# Reviewing an antibody interface with a DUF7344 domain

The site on this DUF7344 domain-containing protein, from Halorubellus sp. JP-L1, poses a problem of mixed chemistry. A loop of small residues offers backbone groups and little nonpolar surface, while acidic and basic side chains lie close together on the nearby strands. A binder has to accommodate both surfaces at once.

Target sequence: MAVDLGESERYRLLADSTRRAVLTVLDDTAAPVALQSLARDAAAARYSSGDPPDEVVEQTTVALHHNHLPRLADAGLVEYDRDRKRVVDCSNEIAVL

Starting antibody Fv: VH: EVQLVESGGGLVQPGGSLRLSCAASEFTISKYTMSWVRQAPGKGLEWVSVIDRSGKIKYADSVKGRFTISRDNSKNTLYLQMNSLRAEDTGVYYCARLEDSGKYYWGQGTLVTVSS VL: DIQMTQSPSSLSASVGDRVTITCQASQDIDDFLNWYQQKPGKAPKLLIFDATKLHTGVPSRFSASGSGTDFTFTISSLQPEDIATYYCHQDYPLPWTFGQGTRLEIK

This is the structural model for those sequences.
């Protein structure tokens, strides 16, 4: 993989504010991490009060399950168990993104 | 067969220290999230600490700052260093391996008694 | 922290009876709930995971249901070897917490 390709993928992974919040939460906790717990913490990080409405948590959960966690898994940053809705492992490299 | 064998429990005075060991066999400890769970006599189970595959560590508030979880991959052994022990720390301490599925595989436990 | 409240604290039943234990979470934990059996002097043994799924090798007389905050564990026909204390356990957010336990005895 060329450096430019790695840099382009890195920029695209970090472009989304929800995906950045997910990576921060995963860096600060221990796996395994339940999907809805992760979604609540990620939503809280983006919400000024730190207490997001249940609707925002649900929307974040759906986005994590269908979009963000699969993209992070494809990039090798997480191992996501789709059937059990848990992040079961995280790369040490998430800390340096 | 997967086995977890705890050792290092015993009688210790309040304010004392004790180090628990958990020797693992038939699996590599660094490939799993590992946890300590304790049970006071006649009471329920309480999660104490966890170390995940990447080495991230968390503690229950009741032990934070006093207990340290660690692992030695060359000895395939998990440790719990317990300092500033209190009477409420008395109990059986279980080493547990967490599967990717969230299932716990438990050791036999080792008894820690904190008493004058 | 999420509190897990089991009911009842103890239960006596006869061989062949249907036994029901409930567990209530202080917050919505979806299906991140497990049920454990613990016999005296032994480590806990996993019976049910993800609220409803039977662990490998567990007899089919054990079952469980629920999601969110209210969970139920059932033994359809009590056997003598089912004498134990039963715990629910949430693995949703840290700190992971257990119910206080339900001690099951034979009449």
């Amino acid at each position: 993989m060329a450096v430019d390709l790695g840099e382009s993928e890195r920029y695209r992974l970090l472009a989304d504010s929800t995906r950045r919040a997910v990576l921060t939460v995963l860096d600060d906790t221990a796996a395994p991490v339940a999907l809805q717990s992760l979604a609540r913490d990620a939503a809280a990080a983006r919400y000024s009060s730190g207490d997001p409405p249940d609707e925002v948590v649900e929307q974040t959960t759906v986005a994590l399950h269908h979009n963000h966690l699969p993209r992070l898994a494809d990039a090798g940053l997480v191992e996501y168990d789709r059937d059990r809705k848990r992040v079961v492992d995280c790369s040490n490299e998430i800390a340096v993104l | 067969e997967v086995q977890l064998v705890e050792s290092g429990g015993g009688l210790v005075q309040p304010g004392g220290s004790l180090r628990l060991s958990c020797a693992a066999s038939e699996f590599t400890i660094s490939k799993y999230t590992m946890s300590w769970v304790r049970q006071a006599p006649g009471k329920g189970l309480e999660w104490v600490s966890v170390i995940d595959r990447s080495g991230k560590i968390k503690y229950a508030d009741s032990v934070k700052g006093r207990f340290t979880i660690s692992r030695d991959n060359s000895k395939n052994t998990l440790y719990l260093q317990m300092n500033s022990l209190r009477a409420e720390d008395t109990g059986v301490y279980y080493c547990a391996r967490l599967e990717d599925s969230g299932k716990y595989y438990w050791g036999q436990g080792t008894l820690v008694t904190v008493s004058s | 922290d999420i509190q897990m409240t089991q009911s009842p604290s103890s239960l006596s039943a006869s061989v062949g009876d249907r036994v029901t234990i409930t567990c209530q979470a202080s917050q919505d934990i979806d299906d991140f709930l497990n049920w454990y059996q613990q016999k005296p002097g032994k480590a806990p043994k996993l019976l049910i995971f993800d609220a409803t799924k039977l662990h490998t090798g567990v007899p089919s007389r054990f079952s469980a249901s629920g999601s969110g905050t209210d969970f139920t564990f059932t033994i359809s026909s009590l056997q003598p070897e089912d004498i134990a204390t039963y715990y629910c356990h949430q693995d949703y957010p840290l700190p992971w917490t257990f119910g206080q336990g339900t001690r099951l005895e034979i009449k």

All structures and binding effects described here are computed, not measured. The prefixes H: and L: mark the binder's heavy and light chains, target residues have no prefix, and numbering runs sequentially along each chain. Each trial is compared with the parent, the best design up to that point.

## Trial 1: L:aspartate 50 to asparagine

The predicted verdict on L:aspartate 50 to asparagine is much weaker binding. In the parent, this CDR-L2 residue forms salt bridges with Arg84 and Arg86, whereas the variant cannot be placed reliably on the target. Asparagine keeps roughly the same shape without the charge, which suggests that the charge matters. L:Asp50 stays.

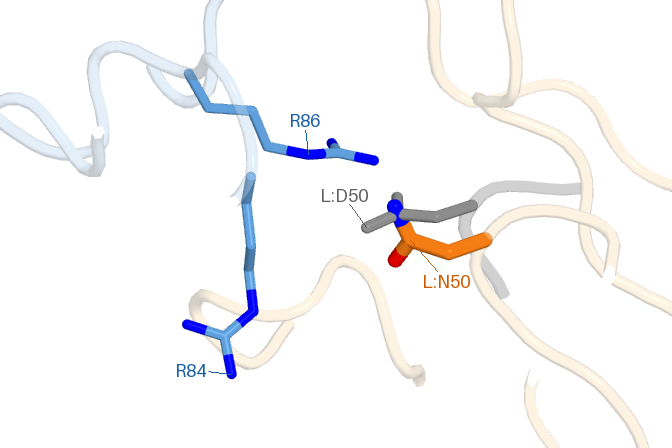
L:aspartate 50 to asparagine beside Arg84 and Arg86, with the old side chain gray, the new one orange and target residues blue. Dashes in these pictures mark polar contacts in a single prediction; the text counts only contacts that most of the models share.

## Trial 2: H:isoleucine 57 to threonine and L:aspartate 31 to lysine

Consider H:isoleucine 57 to threonine together with L:aspartate 31 to lysine: predicted affinity rises. Neither original residue has a steady target contact. Now H:Thr57 in CDR-H2 grazes Ala30, and L:Lys31 in CDR-L1 forms a salt bridge with Asp83.

The binder also shifts. L:Phe32 meets Arg84 and L:Asp91 gains bonds to Arg84 and Arg86, while H:Thr33 and H:Lys58 lose their hydrogen bonds to the target backbone. The charge reversal is a plausible contributor, but neither change is tested alone. Both carry forward.

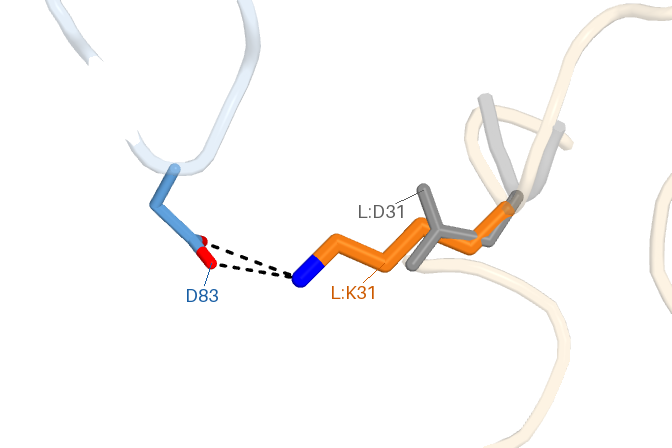
L:aspartate 31 to lysine near Asp83, with the old binder laid onto the new pose.

## Trial 3: H:lysine 56 to valine

Changing H:lysine 56 to valine sharply lowers predicted affinity. This CDR-H2 lysine lies against Thr29 and Ala30 and donates a hydrogen bond to the Leu26 backbone. The variant has no dependable bound structure. Short, branched valine offers neither the reach nor the amino group, and either loss could matter. The parent stands.

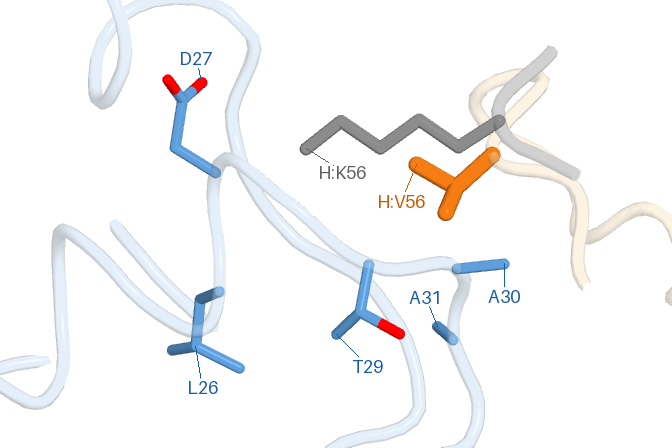
H:lysine 56 to valine, overlaid on the parent's pose near Leu26, Thr29 and Ala30.

## Trial 4: H:aspartate 52 to asparagine and H:arginine 53 to tyrosine

Take H:aspartate 52 to asparagine with H:arginine 53 to tyrosine. The pair badly hurts modelled binding. In the parent's CDR-H2, H:Asp52 rests against Ala30 and Ala31 and hydrogen-bonds to the Ala31 backbone, while H:Arg53 pairs with Glu79 and Asp89. Both charges disappear and no trustworthy pose emerges, so the loss cannot be apportioned. Neither change is kept.

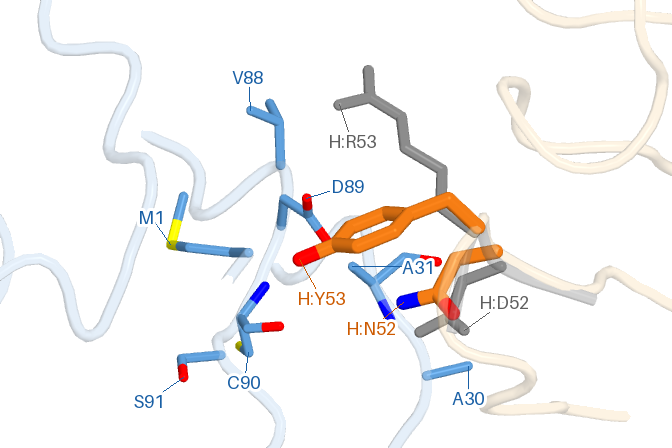
H:aspartate 52 to asparagine and H:arginine 53 to tyrosine, overlaid on the parent's pose near Ala30, Ala31, Val88 and Asp89.

## Trial 5: H:arginine 53 to lysine

In the H:arginine 53 to lysine mutant, predicted binding is enhanced. The salt bridges to Glu79 and Asp89 give way to glancing contact with Val88 and Asp89, and L:Asp91 loses its bridge to Arg84. However, H:Thr33 recovers its bond to the Ala31 backbone, and H:Asp100 gains a backbone hydrogen bond to Arg84 and contact with Val88. Lysine may let its neighbours settle while keeping a positive charge near the acids. This variant becomes the parent.

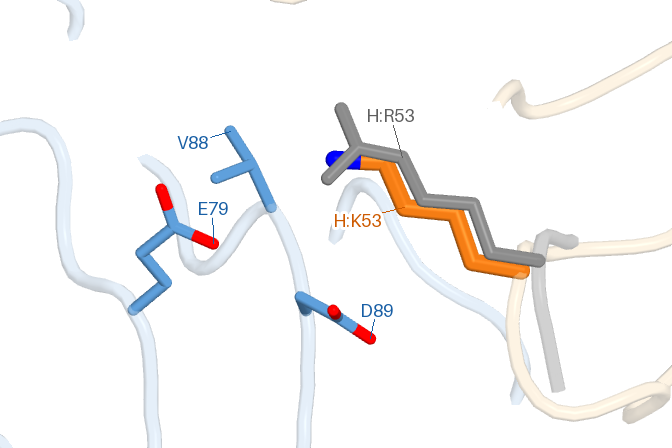
H:arginine 53 to lysine beside Glu79, Val88 and Asp89.

## Trial 6: H:aspartate 52 to leucine and H:lysine 53 to glycine

H:aspartate 52 to leucine, combined with H:lysine 53 to glycine, greatly weakens computed binding. Leucine's side chain cannot replace the hydrogen bond to Ala31, and glycine removes the positive charge near Asp89 and may loosen the loop. These remain inferences, since the variant's placement is uncertain and the changes come together. Both are dropped.

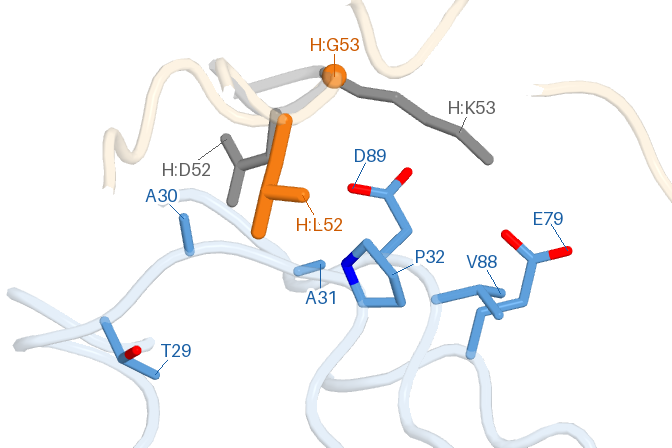
H:aspartate 52 to leucine and H:lysine 53 to glycine, overlaid on the parent's pose near Ala30, Ala31, Glu79 and Asp89.

## Trial 7: H:threonine 33 to aspartate

For H:threonine 33 to aspartate, the verdict is far worse predicted binding. The CDR-H1 threonine bonds to the Ala31 backbone and sits against Pro32, but aspartate only skims both. H:Asp100 also loses Val88. A carboxylate lacks threonine's hydroxyl donor and methyl group and is costly to remove from water, so it probably suits this uncharged patch poorly. Threonine is retained.

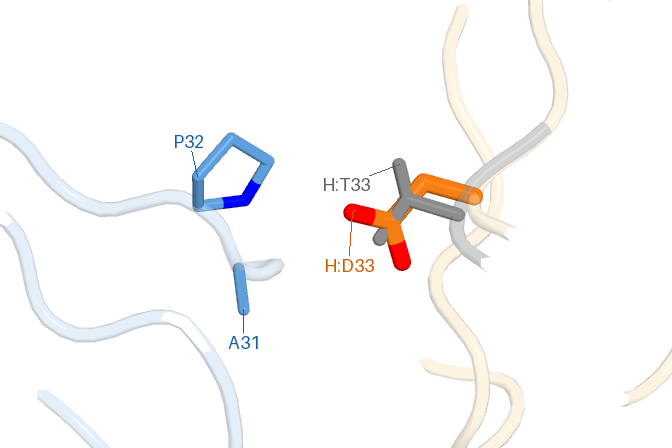
H:threonine 33 to aspartate beside Ala31 and Pro32.

## Trial 8: H:lysine 53 to arginine and H:serine 101 to aspartate

Consider H:lysine 53 to arginine alongside H:serine 101 to aspartate. Expected affinity falls far below the parent's. Arginine regains a salt bridge to Glu79, and H:Asp101 in CDR-H3 makes a backbone hydrogen bond to Arg84, which serine only brushes. Meanwhile, L:Tyr92 loses Lys85 and Arg86, and L:Asp28 loses its bond to Gln36. Trial 5 suggests that arginine accounts for some of the decline, but the aspartate's share is unresolved. The parent is unchanged.

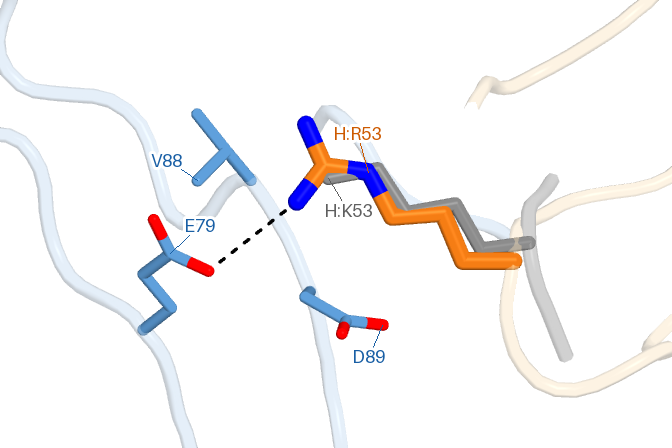
H:lysine 53 to arginine beside Glu79, Val88 and Asp89.

## Trial 9: L:proline 93 to glutamate

Changing L:proline 93 to glutamate raises predicted affinity. The CDR-L3 proline makes only marginal contact with Ala34, Gln36 and Ser37, whereas glutamate hydrogen-bonds to Ser37. Elsewhere, H:Ser54 bonds to Asn92, H:Lys58 regains the Asp28 backbone and L:Phe32 meets Ala34, although some contacts go, including a bridge from L:Asp30 to Lys85. An acceptor that reaches this polar helix may explain the gain, as may release of proline's backbone constraint. The change carries forward.

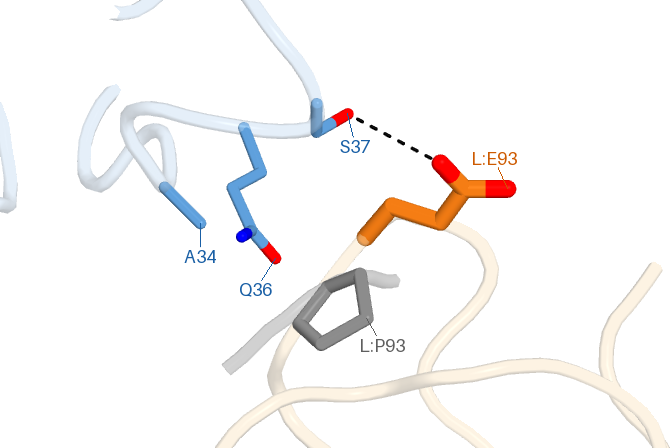
L:proline 93 to glutamate beside Ala34, Gln36 and Ser37.

## Trial 10: H:aspartate 100 to asparagine

Turn to H:aspartate 100 to asparagine, which severely hurts predicted binding. This CDR-H3 aspartate lies near Glu79, so neutralizing it might seem helpful, and asparagine keeps both the backbone bond to Arg84 and the contact with Val88. Elsewhere, H:Ser54 loses Asn92 and H:Lys56 loses Ala30. The local contacts do not explain so large a drop. Aspartate stays.

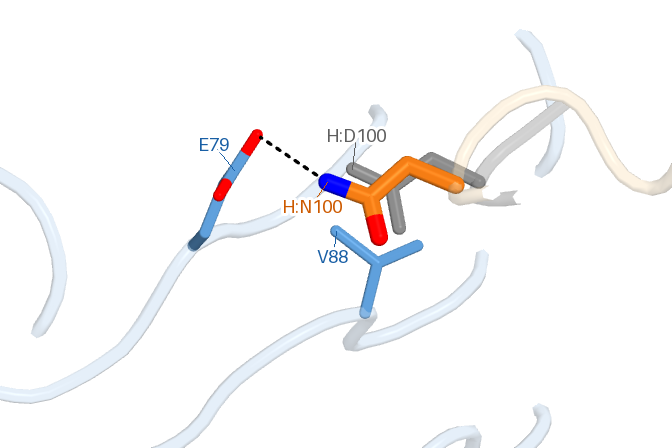
H:aspartate 100 to asparagine beside Glu79 and Val88.

## Trial 11: L:aspartate 30 to asparagine and L:tyrosine 92 to threonine

With L:aspartate 30 to asparagine and L:tyrosine 92 to threonine, modelled binding is greatly diminished. L:Asp30 and its replacement both just reach Gln36. L:Tyr92 in CDR-L3 covers Ala34, Gln36 and Ser37 and bonds to the Ser37 backbone, while threonine makes only a main-chain hydrogen bond with Ala34. Losing the ring is the likelier cause, though this trial does not isolate it. Neither change survives.

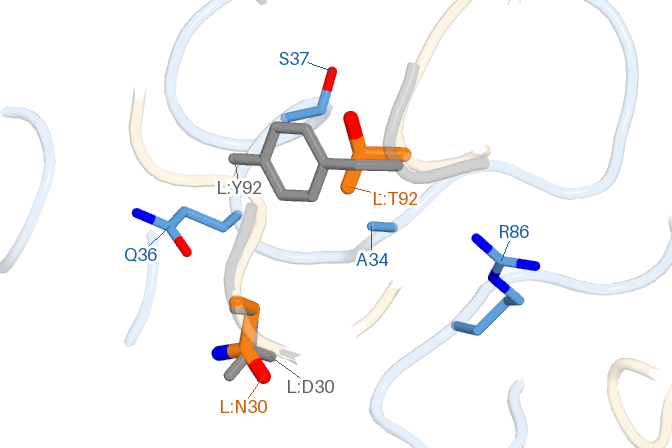
L:tyrosine 92 to threonine and L:aspartate 30 to asparagine, with Ala34, Gln36, Ser37 and Arg86.

## Trial 12: L:phenylalanine 32 to leucine

L:phenylalanine 32 to leucine weakens predicted binding by a wide margin. The CDR-L1 ring fits against Ala34 and Arg86, while leucine makes only faint contact with them and Gln36. Arg84 also loses its bonds to L:Asp50 and H:Ser101. Hydrophobicity alone appears insufficient, perhaps because a flat aromatic face suits arginine better. The parent keeps phenylalanine.

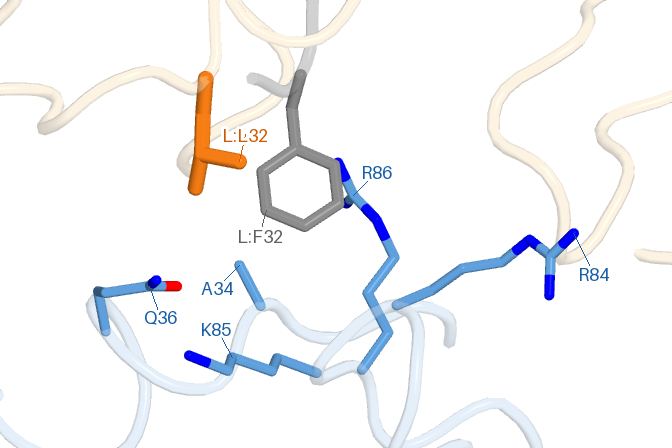
L:phenylalanine 32 to leucine among Ala34, Gln36, Arg84 and Arg86.

## Trial 13: H:lysine 58 to histidine

The computed verdict on H:lysine 58 to histidine is much poorer binding. Histidine preserves this CDR-H2 position's bond to the Asp28 backbone and its contact with Thr29, and adds Ala30. However, H:Asp52, H:Lys56 and H:Leu98 lose their packing against Ala31, Ala30 and Pro32, respectively. The ring may unseat the target loop, or lysine's charge may matter near the acidic helix. Lysine remains.

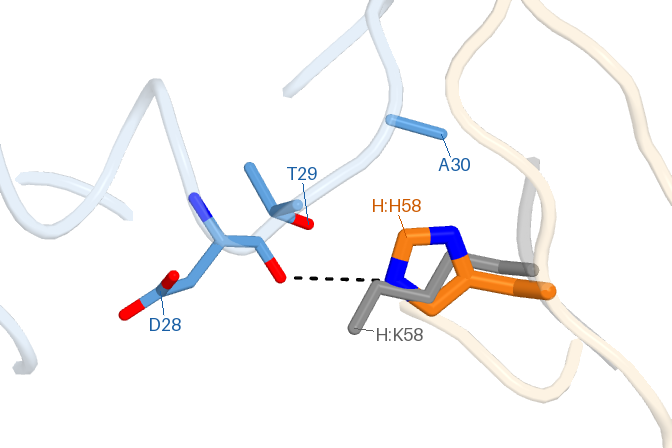
H:lysine 58 to histidine beside Asp28, Thr29 and Ala30.

## Trial 14: L:aspartate 50 to glycine

Consider L:aspartate 50 to glycine: predicted affinity is lower than the parent's. Glycine offers nothing in place of the salt bridge to Arg84, and the backbone bonds from H:Asp100 to Arg84 and L:Asp91 to Arg86 also vanish. As in trial 1, losing the charge seems costly. The penalty is smaller here, but the different parents prevent a direct ranking of glycine and asparagine. The change is discarded.

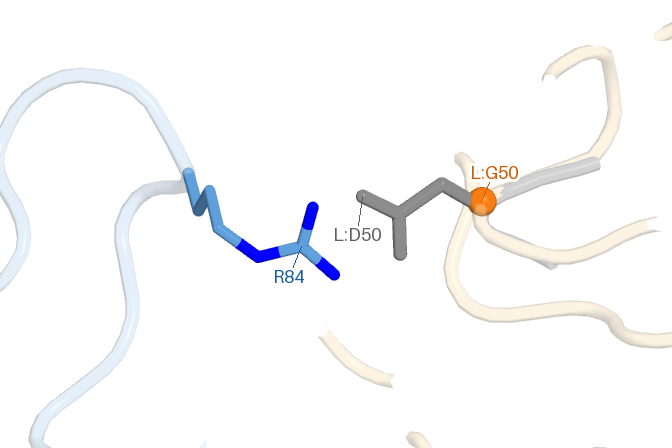
L:aspartate 50 to glycine beside Arg84.

## Trial 15: H:leucine 98 to methionine and L:phenylalanine 32 to glutamine

Introducing H:leucine 98 to methionine with L:phenylalanine 32 to glutamine steeply lowers expected affinity. Methionine in CDR-H3 loses leucine's contact with Pro32. Glutamine gives up Ala34, lies against Arg84 and Arg86, and hydrogen-bonds to Arg84. The binder shifts, gaining other light-chain bonds to Arg84 while H:Thr33 lets go of Ala31 and Pro32. The new polar contacts apparently cannot repay the loosened hold on the loop, though neither change can be blamed alone. The parent stands.

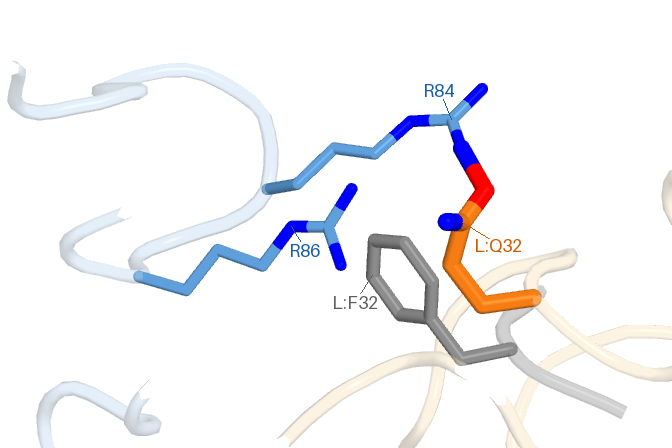
L:phenylalanine 32 to glutamine near Arg84 and Arg86, with the old binder laid onto the new pose.

## The resulting design

The best design comes from trial 9 and carries H:Thr57, H:Lys53, L:Lys31 and L:Glu93. It is predicted to bind far better than the start, with a confidently modelled interface. In that model H:Lys53 does form a salt bridge with Glu79, while the bridge from L:Lys31 to Asp83 is absent, so individual contacts deserve caution.

Final sequence: VH: EVQLVESGGGLVQPGGSLRLSCAASEFTISKYTMSWVRQAPGKGLEWVSVIDKSGKTKYADSVKGRFTISRDNSKNTLYLQMNSLRAEDTGVYYCARLEDSGKYYWGQGTLVTVSS VL: DIQMTQSPSSLSASVGDRVTITCQASQDIDKFLNWYQQKPGKAPKLLIFDATKLHTGVPSRFSASGSGTDFTFTISSLQPEDIATYYCHQDYELPWTFGQGTRLEIK

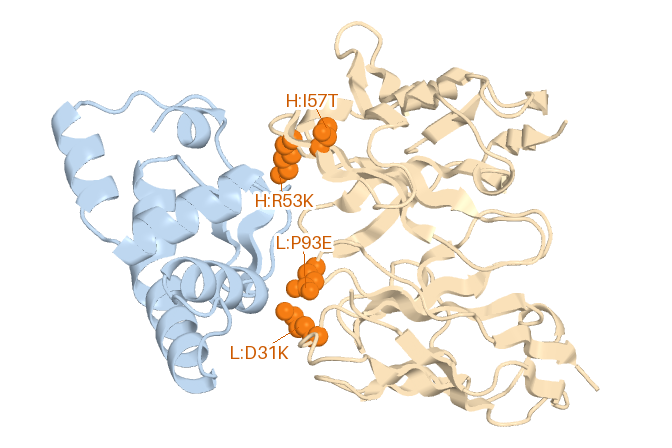
The whole final complex, with the target pale blue, the binder pale orange and side chains that differ from the start as orange spheres.

## What this target wants

Along Asp28 to Pro32, the predictions favor close packing and hydrogen bonds to the target backbone. These come from a small hydroxyl residue at H:Thr33, an acceptor at H:Asp52, long lysines at H:Lys56 and H:Lys58, and nonpolar contact from H:Leu98. The support for H:Asp52 and H:Leu98 comes only from paired changes. Near Glu79 and Asp89, H:Lys53 is preferred to arginine.

Around Arg84 and Arg86, the favored arrangement has an acid at L:Asp50 and an aromatic ring at L:Phe32, joined by the untested L:Asp91. At Gln36 and Ser37, it has the acceptor L:Glu93 and probably needs the broad ring of L:Tyr92.

The predictions argue against neutralizing L:Asp50 or H:Asp100, putting an acid in place of H:Thr33, shortening the loop-facing lysines or removing those aromatic rings. They also discourage judging a change by its own new bond, since local gains here often come with losses across the interface.